# Side-chain requirements of a nanobody against a chemoreceptor zinc-binding domain

The target is a chemoreceptor zinc-binding domain-containing protein from Gammaproteobacteria, of which the sequence here may be a single domain. Its binding site comprises several helices and an acidic loop.

Target sequence: MSSIANTIYQAIVNHTHWKKHLHDIIKQGGNPDDFAIEQDQFDNWLKTNAKELSQYEHYSKVVELNRKLHYEAQKIIHLALSGKPTEAKALIEYGSDFEHLSQNLVQNIIAWHDIVIGKKQQQG

Starting nanobody (VHH): EVQLVESGGGLVQAGGSLRLFCAASGFTVSDYGMAWLRQAPGKRREWVALIFRDGAAGYAKSVKDRFTISRDNAKNTVSLQMNSLKPEDTAIYFCAKLTIGFSTFRLSWGQGTQVTVSS

Predicted complex (target, then binder):
Amino acid sequence: MSSIANTIYQAIVNHTHWKKHLHDIIKQGGNPDDFAIEQDQFDNWLKTNAKELSQYEHYSKVVELNRKLHYEAQKIIHLALSGKPTEAKALIEYGSDFEHLSQNLVQNIIAWHDIVIGKKQQQG
Amino acid sequence: EVQLVESGGGLVQAGGSLRLFCAASGFTVSDYGMAWLRQAPGKRREWVALIFRDGAAGYAKSVKDRFTISRDNAKNTVSLQMNSLKPEDTAIYFCAKLTIGFSTFRLSWGQGTQVTVSS
């Protein structure tokens, strides 16, 4: 599996864990010390490899959806940590803008992965 | 290099006021969620105030209506105006940057500034 394909696959797995963490923050609140200290490998990868990755049509779409999703996540975290968990929950539930952005992002990431694997198979 | 440097702490009498400042370098404060945290002796670190990218502010219940978080984009600074201070507000105060990634939530803070409120 190519380095690009492996990075994309890992990002999909990590996205699911990230969404669960966000739901936990809404339900239980969050102490500052409980936030993850690990670097975001996917965000860093998108930034540092922009020249190579921009050859794929999905790159710009993934970057844009990721930015929009981060904005929604920041709103949700702000509400959850400001004593408004019911309002935060409404922004992350089924049918929300957050869920639509997450679904669109994952769909584009999967399609990107398929192109990367298909291009490799065509050469091989 | 990303740095957050807090200042403005000190000793103050109960009922008094103090203004904390946070100088940020290596990033633009208006591009991120920014926060003030505090840690009292023997206690876990806690949220005090948050300011979102669009300027919306939120506060812990214990400081609401007494503290005001603000941002100066021209100077790349964040401030915390603290009024009606109580001995319970005694803590090290930290300026923090909230980074939201695709798969992580990360909070980065500076070395902090001591605030001591005497009765």

Numbering is sequential along each chain and follows no antibody scheme. All structures and binding changes are computational predictions, not experimental observations. Each mutant is built from, and compared with, the best design so far, called the incumbent.

## Leu107Ser

Leu107, in the binder's CDR3 loop, rests against target Pro32. The serine mutant is predicted to bind worse and is set aside. It cannot be placed reliably on the target, but a small polar side chain probably covers the proline poorly.

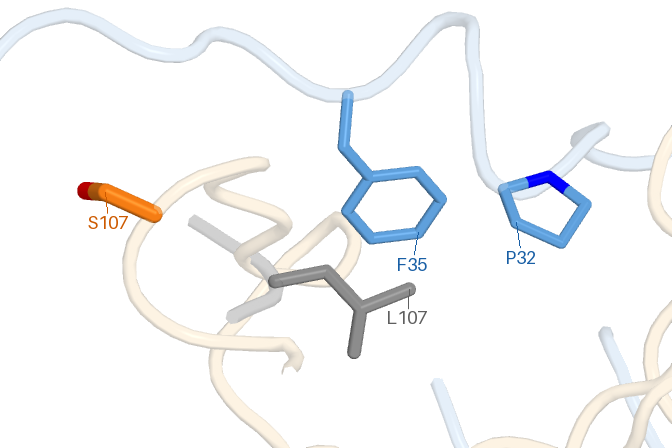
Leu107Ser overlaid on the incumbent's pose, with the old side chain in gray, the new in orange, and target Pro32 and Phe35 in blue. Here and below, any dashes link polar atoms that lie close in one sampled model; the discussion ignores those that don't recur across predictions.

## Ile100Gln

Ile100 in CDR3 touches target His70 and Gln74, and its backbone hydrogen-bonds to His70. With glutamine, the nanobody is predicted to bind worse, so isoleucine stays. The mutant's pose is uncertain; a longer, polar side chain may fit this helical surface badly.

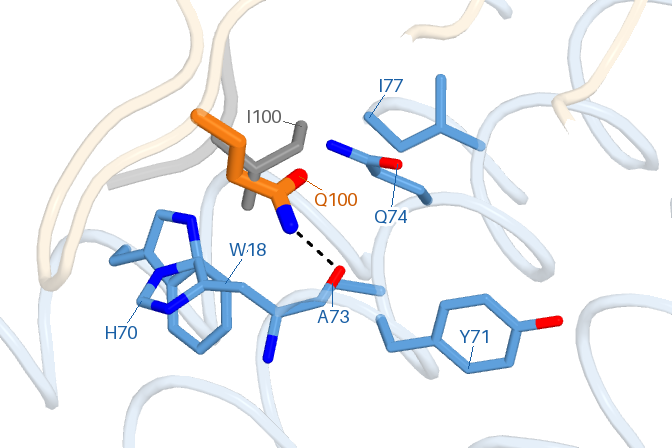
Ile100Gln beside target Trp18, His70 and Gln74.

## Phe102Glu/Arg106Asn

In CDR3, Phe102 sits among target Ala11, His15, Phe42, Asn66, Leu105 and Ile109, while Arg106 meets target Gln39. This mutant is predicted to bind far worse and is dropped. No dependable pose emerges. Placing a carboxylate in a largely nonpolar pocket near target Asp40 and Asp43 is plausibly costly, although the two edits are not separated.

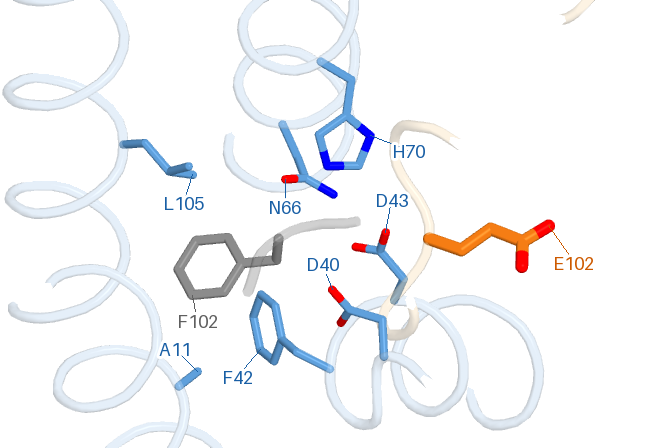
Phe102Glu overlaid on the incumbent's pose, near target Asp40, Phe42 and Leu105.

## Ala56Asp/Arg106Lys

Ala56 in CDR2 only grazes target His78, and binder Arg106 lies against target Gln39. The double mutant is predicted to bind better and becomes the incumbent. Asp56 hydrogen-bonds to His78 through backbone and side chain and forms a salt bridge with target Lys84, while Lys106 shifts to target Ile37. The new polar bonds are a likely explanation, but either edit could contribute.

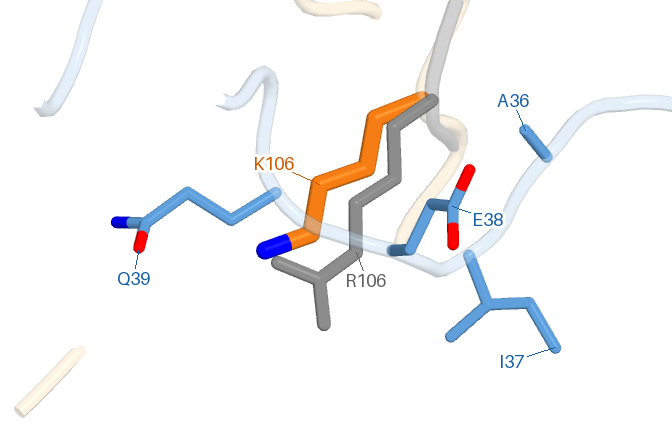
Arg106Lys alongside target Ile37, Glu38 and Gln39.

## Gly101His

Gly101 in CDR3 makes only faint contact with target Trp18, Asp40, Asp43 and His70. The histidine mutant is predicted to bind worse, and glycine is retained. His101 touches both aspartates, hydrogen-bonds to Asp43 and makes a backbone bond to Trp18. These added contacts do not explain the loss, which may reflect crowding or backbone strain.

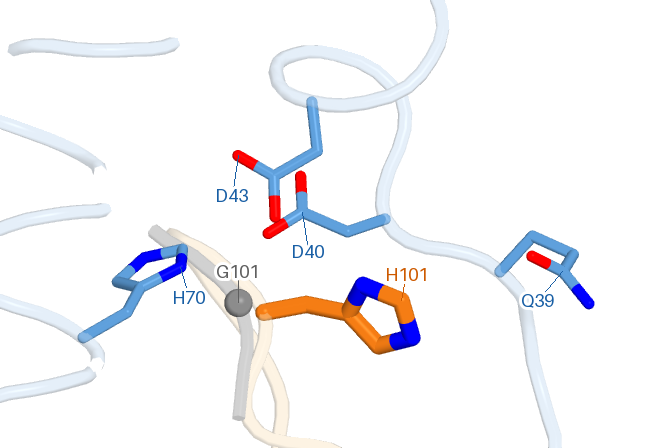
Gly101His near target Asp40, Asp43 and His70.

## Leu50Val

Leu50 in CDR2 lies against target Leu81. Shortened to valine, it gives a mutant that is predicted to bind far worse and is discarded. Val50 merely brushes target His78, and binder Phe52 and Asp56 also lose contacts. Position 50 apparently needs enough reach to meet Leu81.

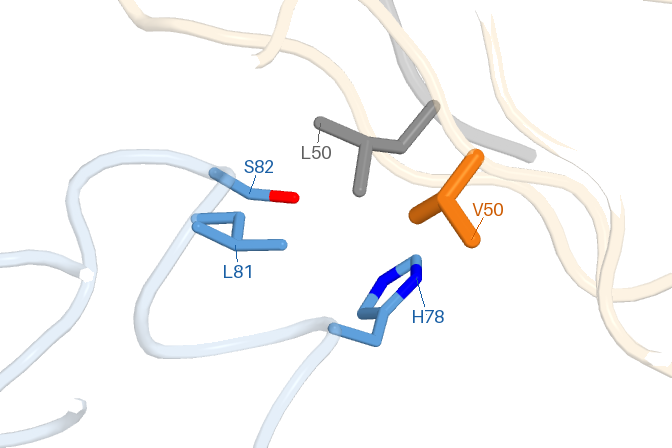
Leu50Val with target His78, Leu81 and Ser82.

## Ile100Val

In the incumbent, Ile100 contacts target Trp18, Ala73 and Gln74. The valine mutant is predicted to bind better and is carried forward. Val100 keeps Trp18 and Gln74 while regaining the packing and backbone hydrogen bond with target His70. Being one carbon smaller may let it settle closer while remaining hydrophobic.

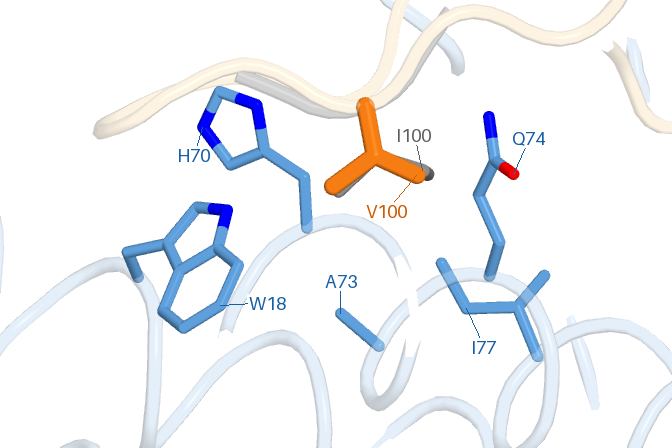
Ile100Val among target Trp18, His70, Ala73 and Gln74.

## Phe102Gly

Binder Phe102 fills the pocket around target Phe42, and its backbone bonds to target Asp40, Asp43 and His70. With glycine here, the design is predicted to bind worse, so the incumbent stands. Of those contacts, only the Asp40 bond survives, and binder Val100, Ser103 and Thr104 lose hydrogen bonds too. The ring probably both fills the pocket and steadies the loop.

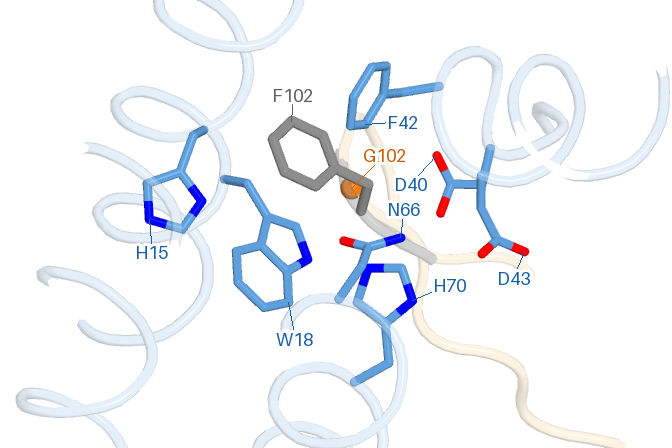
Phe102Gly amid target His15, Asp40, Phe42 and His70.

## Asp56Ala/Gly101Ser

Binder Asp56 engages target His78 and Lys84, while the Gly101 backbone now bonds to target Trp18. The combined mutant is predicted to bind far worse and is not kept. Its placement is unresolved. Alanine cannot form the salt bridge and serine may crowd CDR3, but their shares of the loss are unknown.

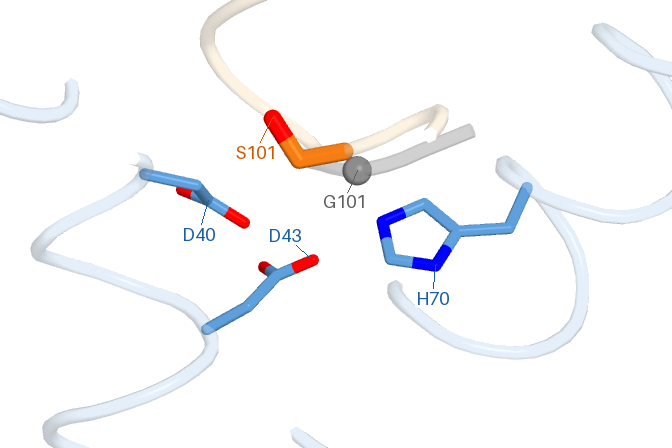
Gly101Ser beside target Asp40, Asp43 and His70.

## Arg53Glu

Arg53 in CDR2 leans on target Tyr71 and hydrogen-bonds to target Gln74. With the charge reversed, the nanobody is predicted to bind far worse, and arginine stays. Glu53 bonds to target His70 instead, while binder Leu50 loses target Leu81 and binder Asp56 loses its backbone bond to target His78. This suggests that CDR2 as a whole sits less well.

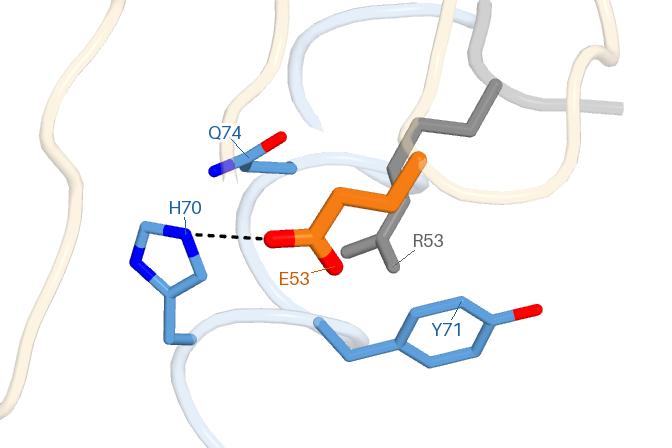
Arg53Glu with target His70, Tyr71 and Gln74.

## Ser103His

Ser103 in CDR3 touches target Asn14 and bonds to target Asp40 through both backbone and hydroxyl. The histidine mutant is predicted to bind worse and is set aside. His103 adds contact with target Phe42, but the side-chain bonds to Asp40 from this position and from binder Thr104 disappear. A small hydroxyl seems the better partner for that carboxylate.

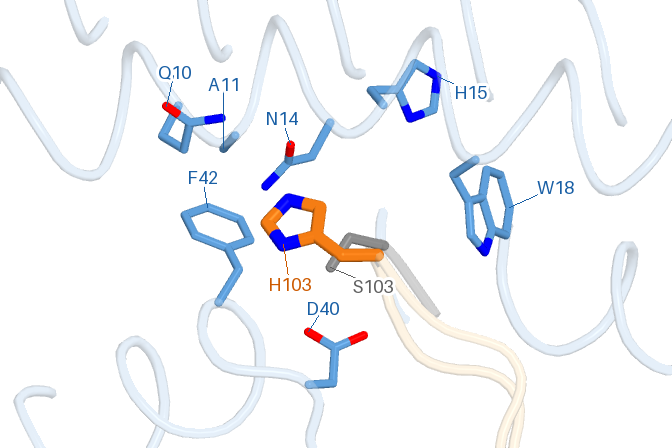
Ser103His near target Asn14, Asp40 and Phe42.

## Leu98His/Phe105Ala

Both CDR3 residues contact target Phe35 and Ile77, and Phe105 also reaches target Trp18, His21, Leu22 and Ile25. This mutant is predicted to bind far worse, leaving the incumbent in place. No reliable complex is obtained. Together the edits probably strip cover from a broad hydrophobic patch, though neither is tested alone.

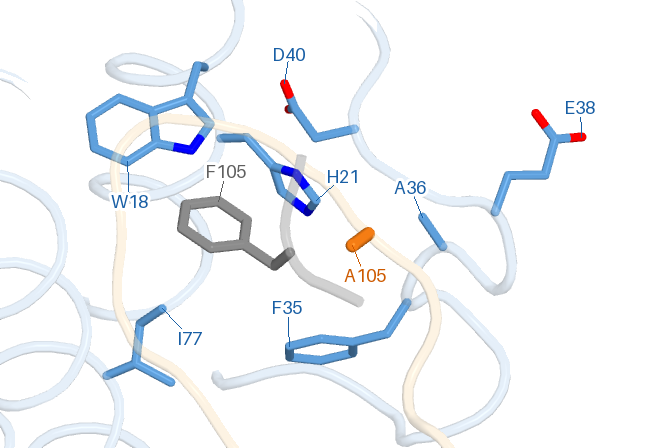
Phe105Ala overlaid on the incumbent's pose, among target Trp18, His21, Phe35 and Ile77.

## Leu50Met/Phe102Leu

Binder Leu50 meets target Leu81, and binder Phe102 occupies its pocket. The mutant is predicted to bind far worse and is dropped. Met50 keeps Leu81 and adds target His78, whereas Leu102 retains its backbone bonds but packs only against target His15 and Phe42. An underfilled pocket is a plausible cause, although methionine may share responsibility.

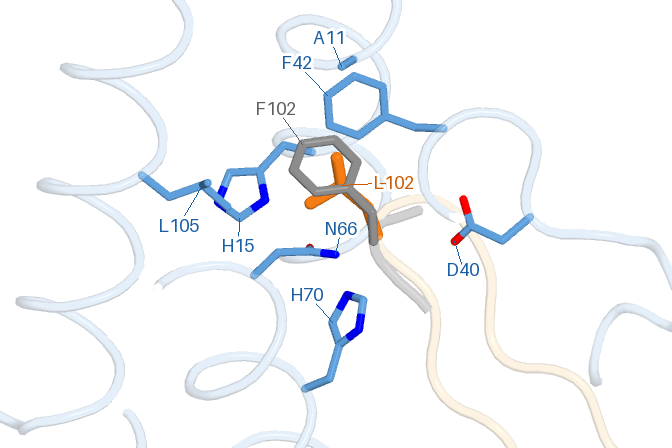
Phe102Leu with target Ala11, His15, Phe42 and Leu105.

## Leu50Tyr

Binder Leu50, the partner of target Leu81, now becomes tyrosine. The mutant is predicted to bind about as well as the incumbent, which is retained. Tyr50 touches Leu81 and target His78, while framework Arg44 and Arg45 lose contact with target Asn31. Set beside the valine result, this suggests that reach matters more here than exact shape.

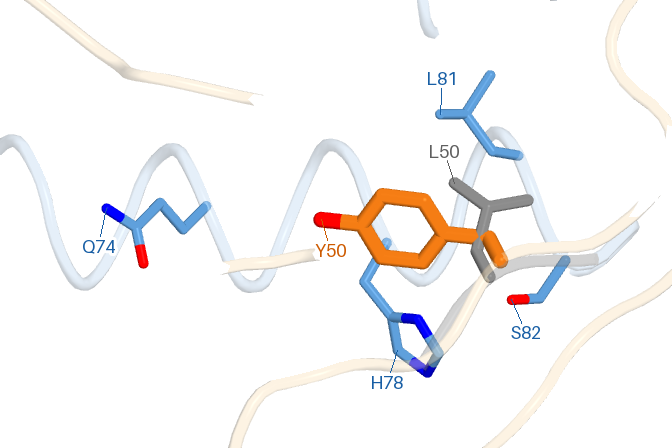
Leu50Tyr beside target His78 and Leu81.

## Phe52Ala

Phe52 in CDR2 spreads across target Tyr71, Gln74, Lys75 and His78. The alanine mutant is predicted to bind better and takes over as incumbent. Ala52 touches only His78, but binder Asp56 gains packing against that histidine, as does binder Thr104 against target Ala36. The contacts alone hardly explain the gain; the ring may have hindered seating on this fairly polar surface.

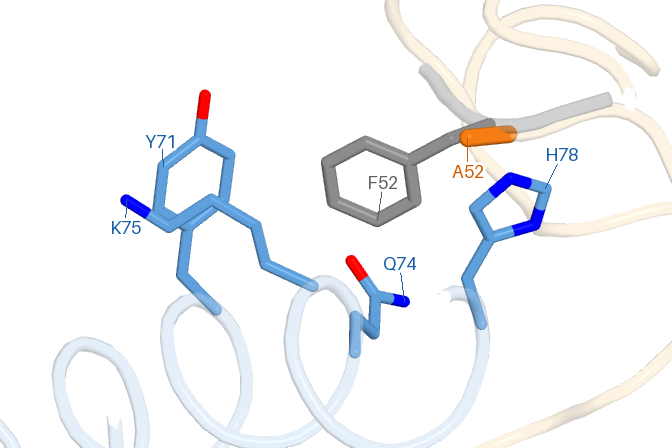
Phe52Ala facing target Tyr71, Gln74, Lys75 and His78.

## Val100Leu/Lys106Val

Binder Val100 touches target His70, Ala73 and Gln74, and binder Lys106 runs along target Ala36, Ile37 and Glu38. The double mutant is predicted to bind far worse and is discarded. Leu100 trades packing against His70 for target Ile77, Val106 trades Ala36 for target Gln39, and binder Asp56 loses its salt bridge. Extra bulk at 100, the loss of positive charge beside the acidic loop, or both may be responsible.

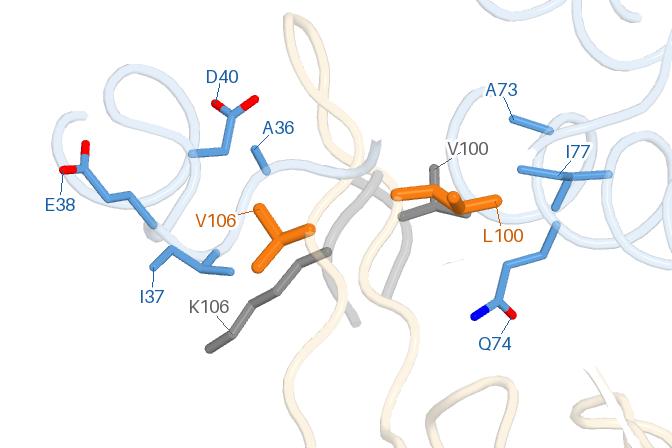
Val100Leu/Lys106Val with target Ile37, Glu38, Ala73 and Ile77.

## Val100Ser

Binder Val100, against target His70, Ala73 and Gln74, is here replaced by serine. This mutant is predicted to bind worse, so valine remains. Ser100 keeps His70 and Gln74 but loses Ala73, and binder Gly101 and Phe102 lose backbone bonds to target Trp18 and Asp40, respectively. Serine is probably too small and polar to support the loop as valine does.

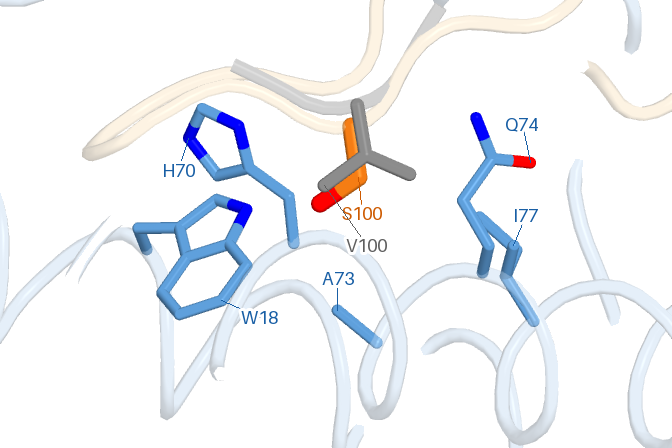
Val100Ser near target His70, Ala73 and Gln74.

## Phe52Ala/Ala56Asp/Ile100Val/Arg106Lys

The best design of the series carries these four edits. It is predicted to bind far better than the start, and its interface is modelled with confidence.

Final sequence: EVQLVESGGGLVQAGGSLRLFCAASGFTVSDYGMAWLRQAPGKRREWVALIARDGDAGYAKSVKDRFTISRDNAKNTVSLQMNSLKPEDTAIYFCAKLTVGFSTFKLSWGQGTQVTVSS

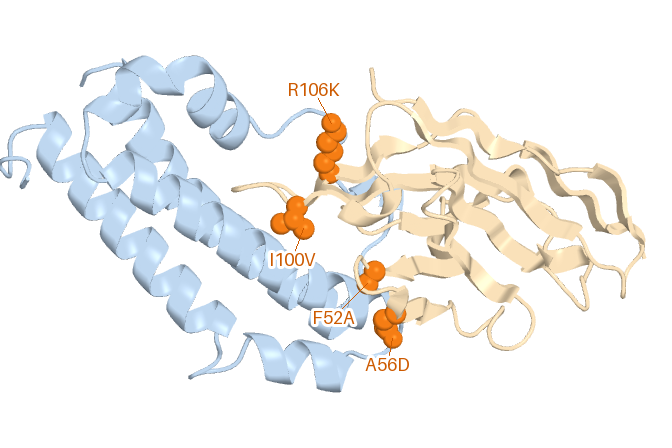
The whole final complex, with the target in pale blue, the binder in pale orange and the side chains that differ from the start as orange spheres.

## What the target asks of a binder

The predictions favor a CDR3 anchored by two phenylalanines: Phe102 in the pocket around target Phe42, and Phe105, together with Leu98, over target Phe35 and Ile77. Within that loop they favor compact, nonpolar valine at 100, glycine at 101, serine at 103 for bonding to target Asp40, and hydrophobic Leu107 against target Pro32. Framework Trp47 adds hydrophobic cover, and Arg44 and Arg45 pair with target Asp34 and Asp33, although these framework positions are never varied.

In CDR2, the predictions favor a side chain at 50 long enough to reach target Leu81, a small residue at 52 and arginine at 53. Aspartate at 56, facing target His78 and Lys84, and lysine at 106 are supported only as a pair.

The changes to avoid, by these predictions, are shrinking or charging the aromatic anchors, placing polar residues at 100 or 107, enlarging 101 or 103, shortening 50 and reversing the charge at 53. Additional contacts are not favored for their own sake: at 52 and 101, the smaller residue gives the better predicted binding.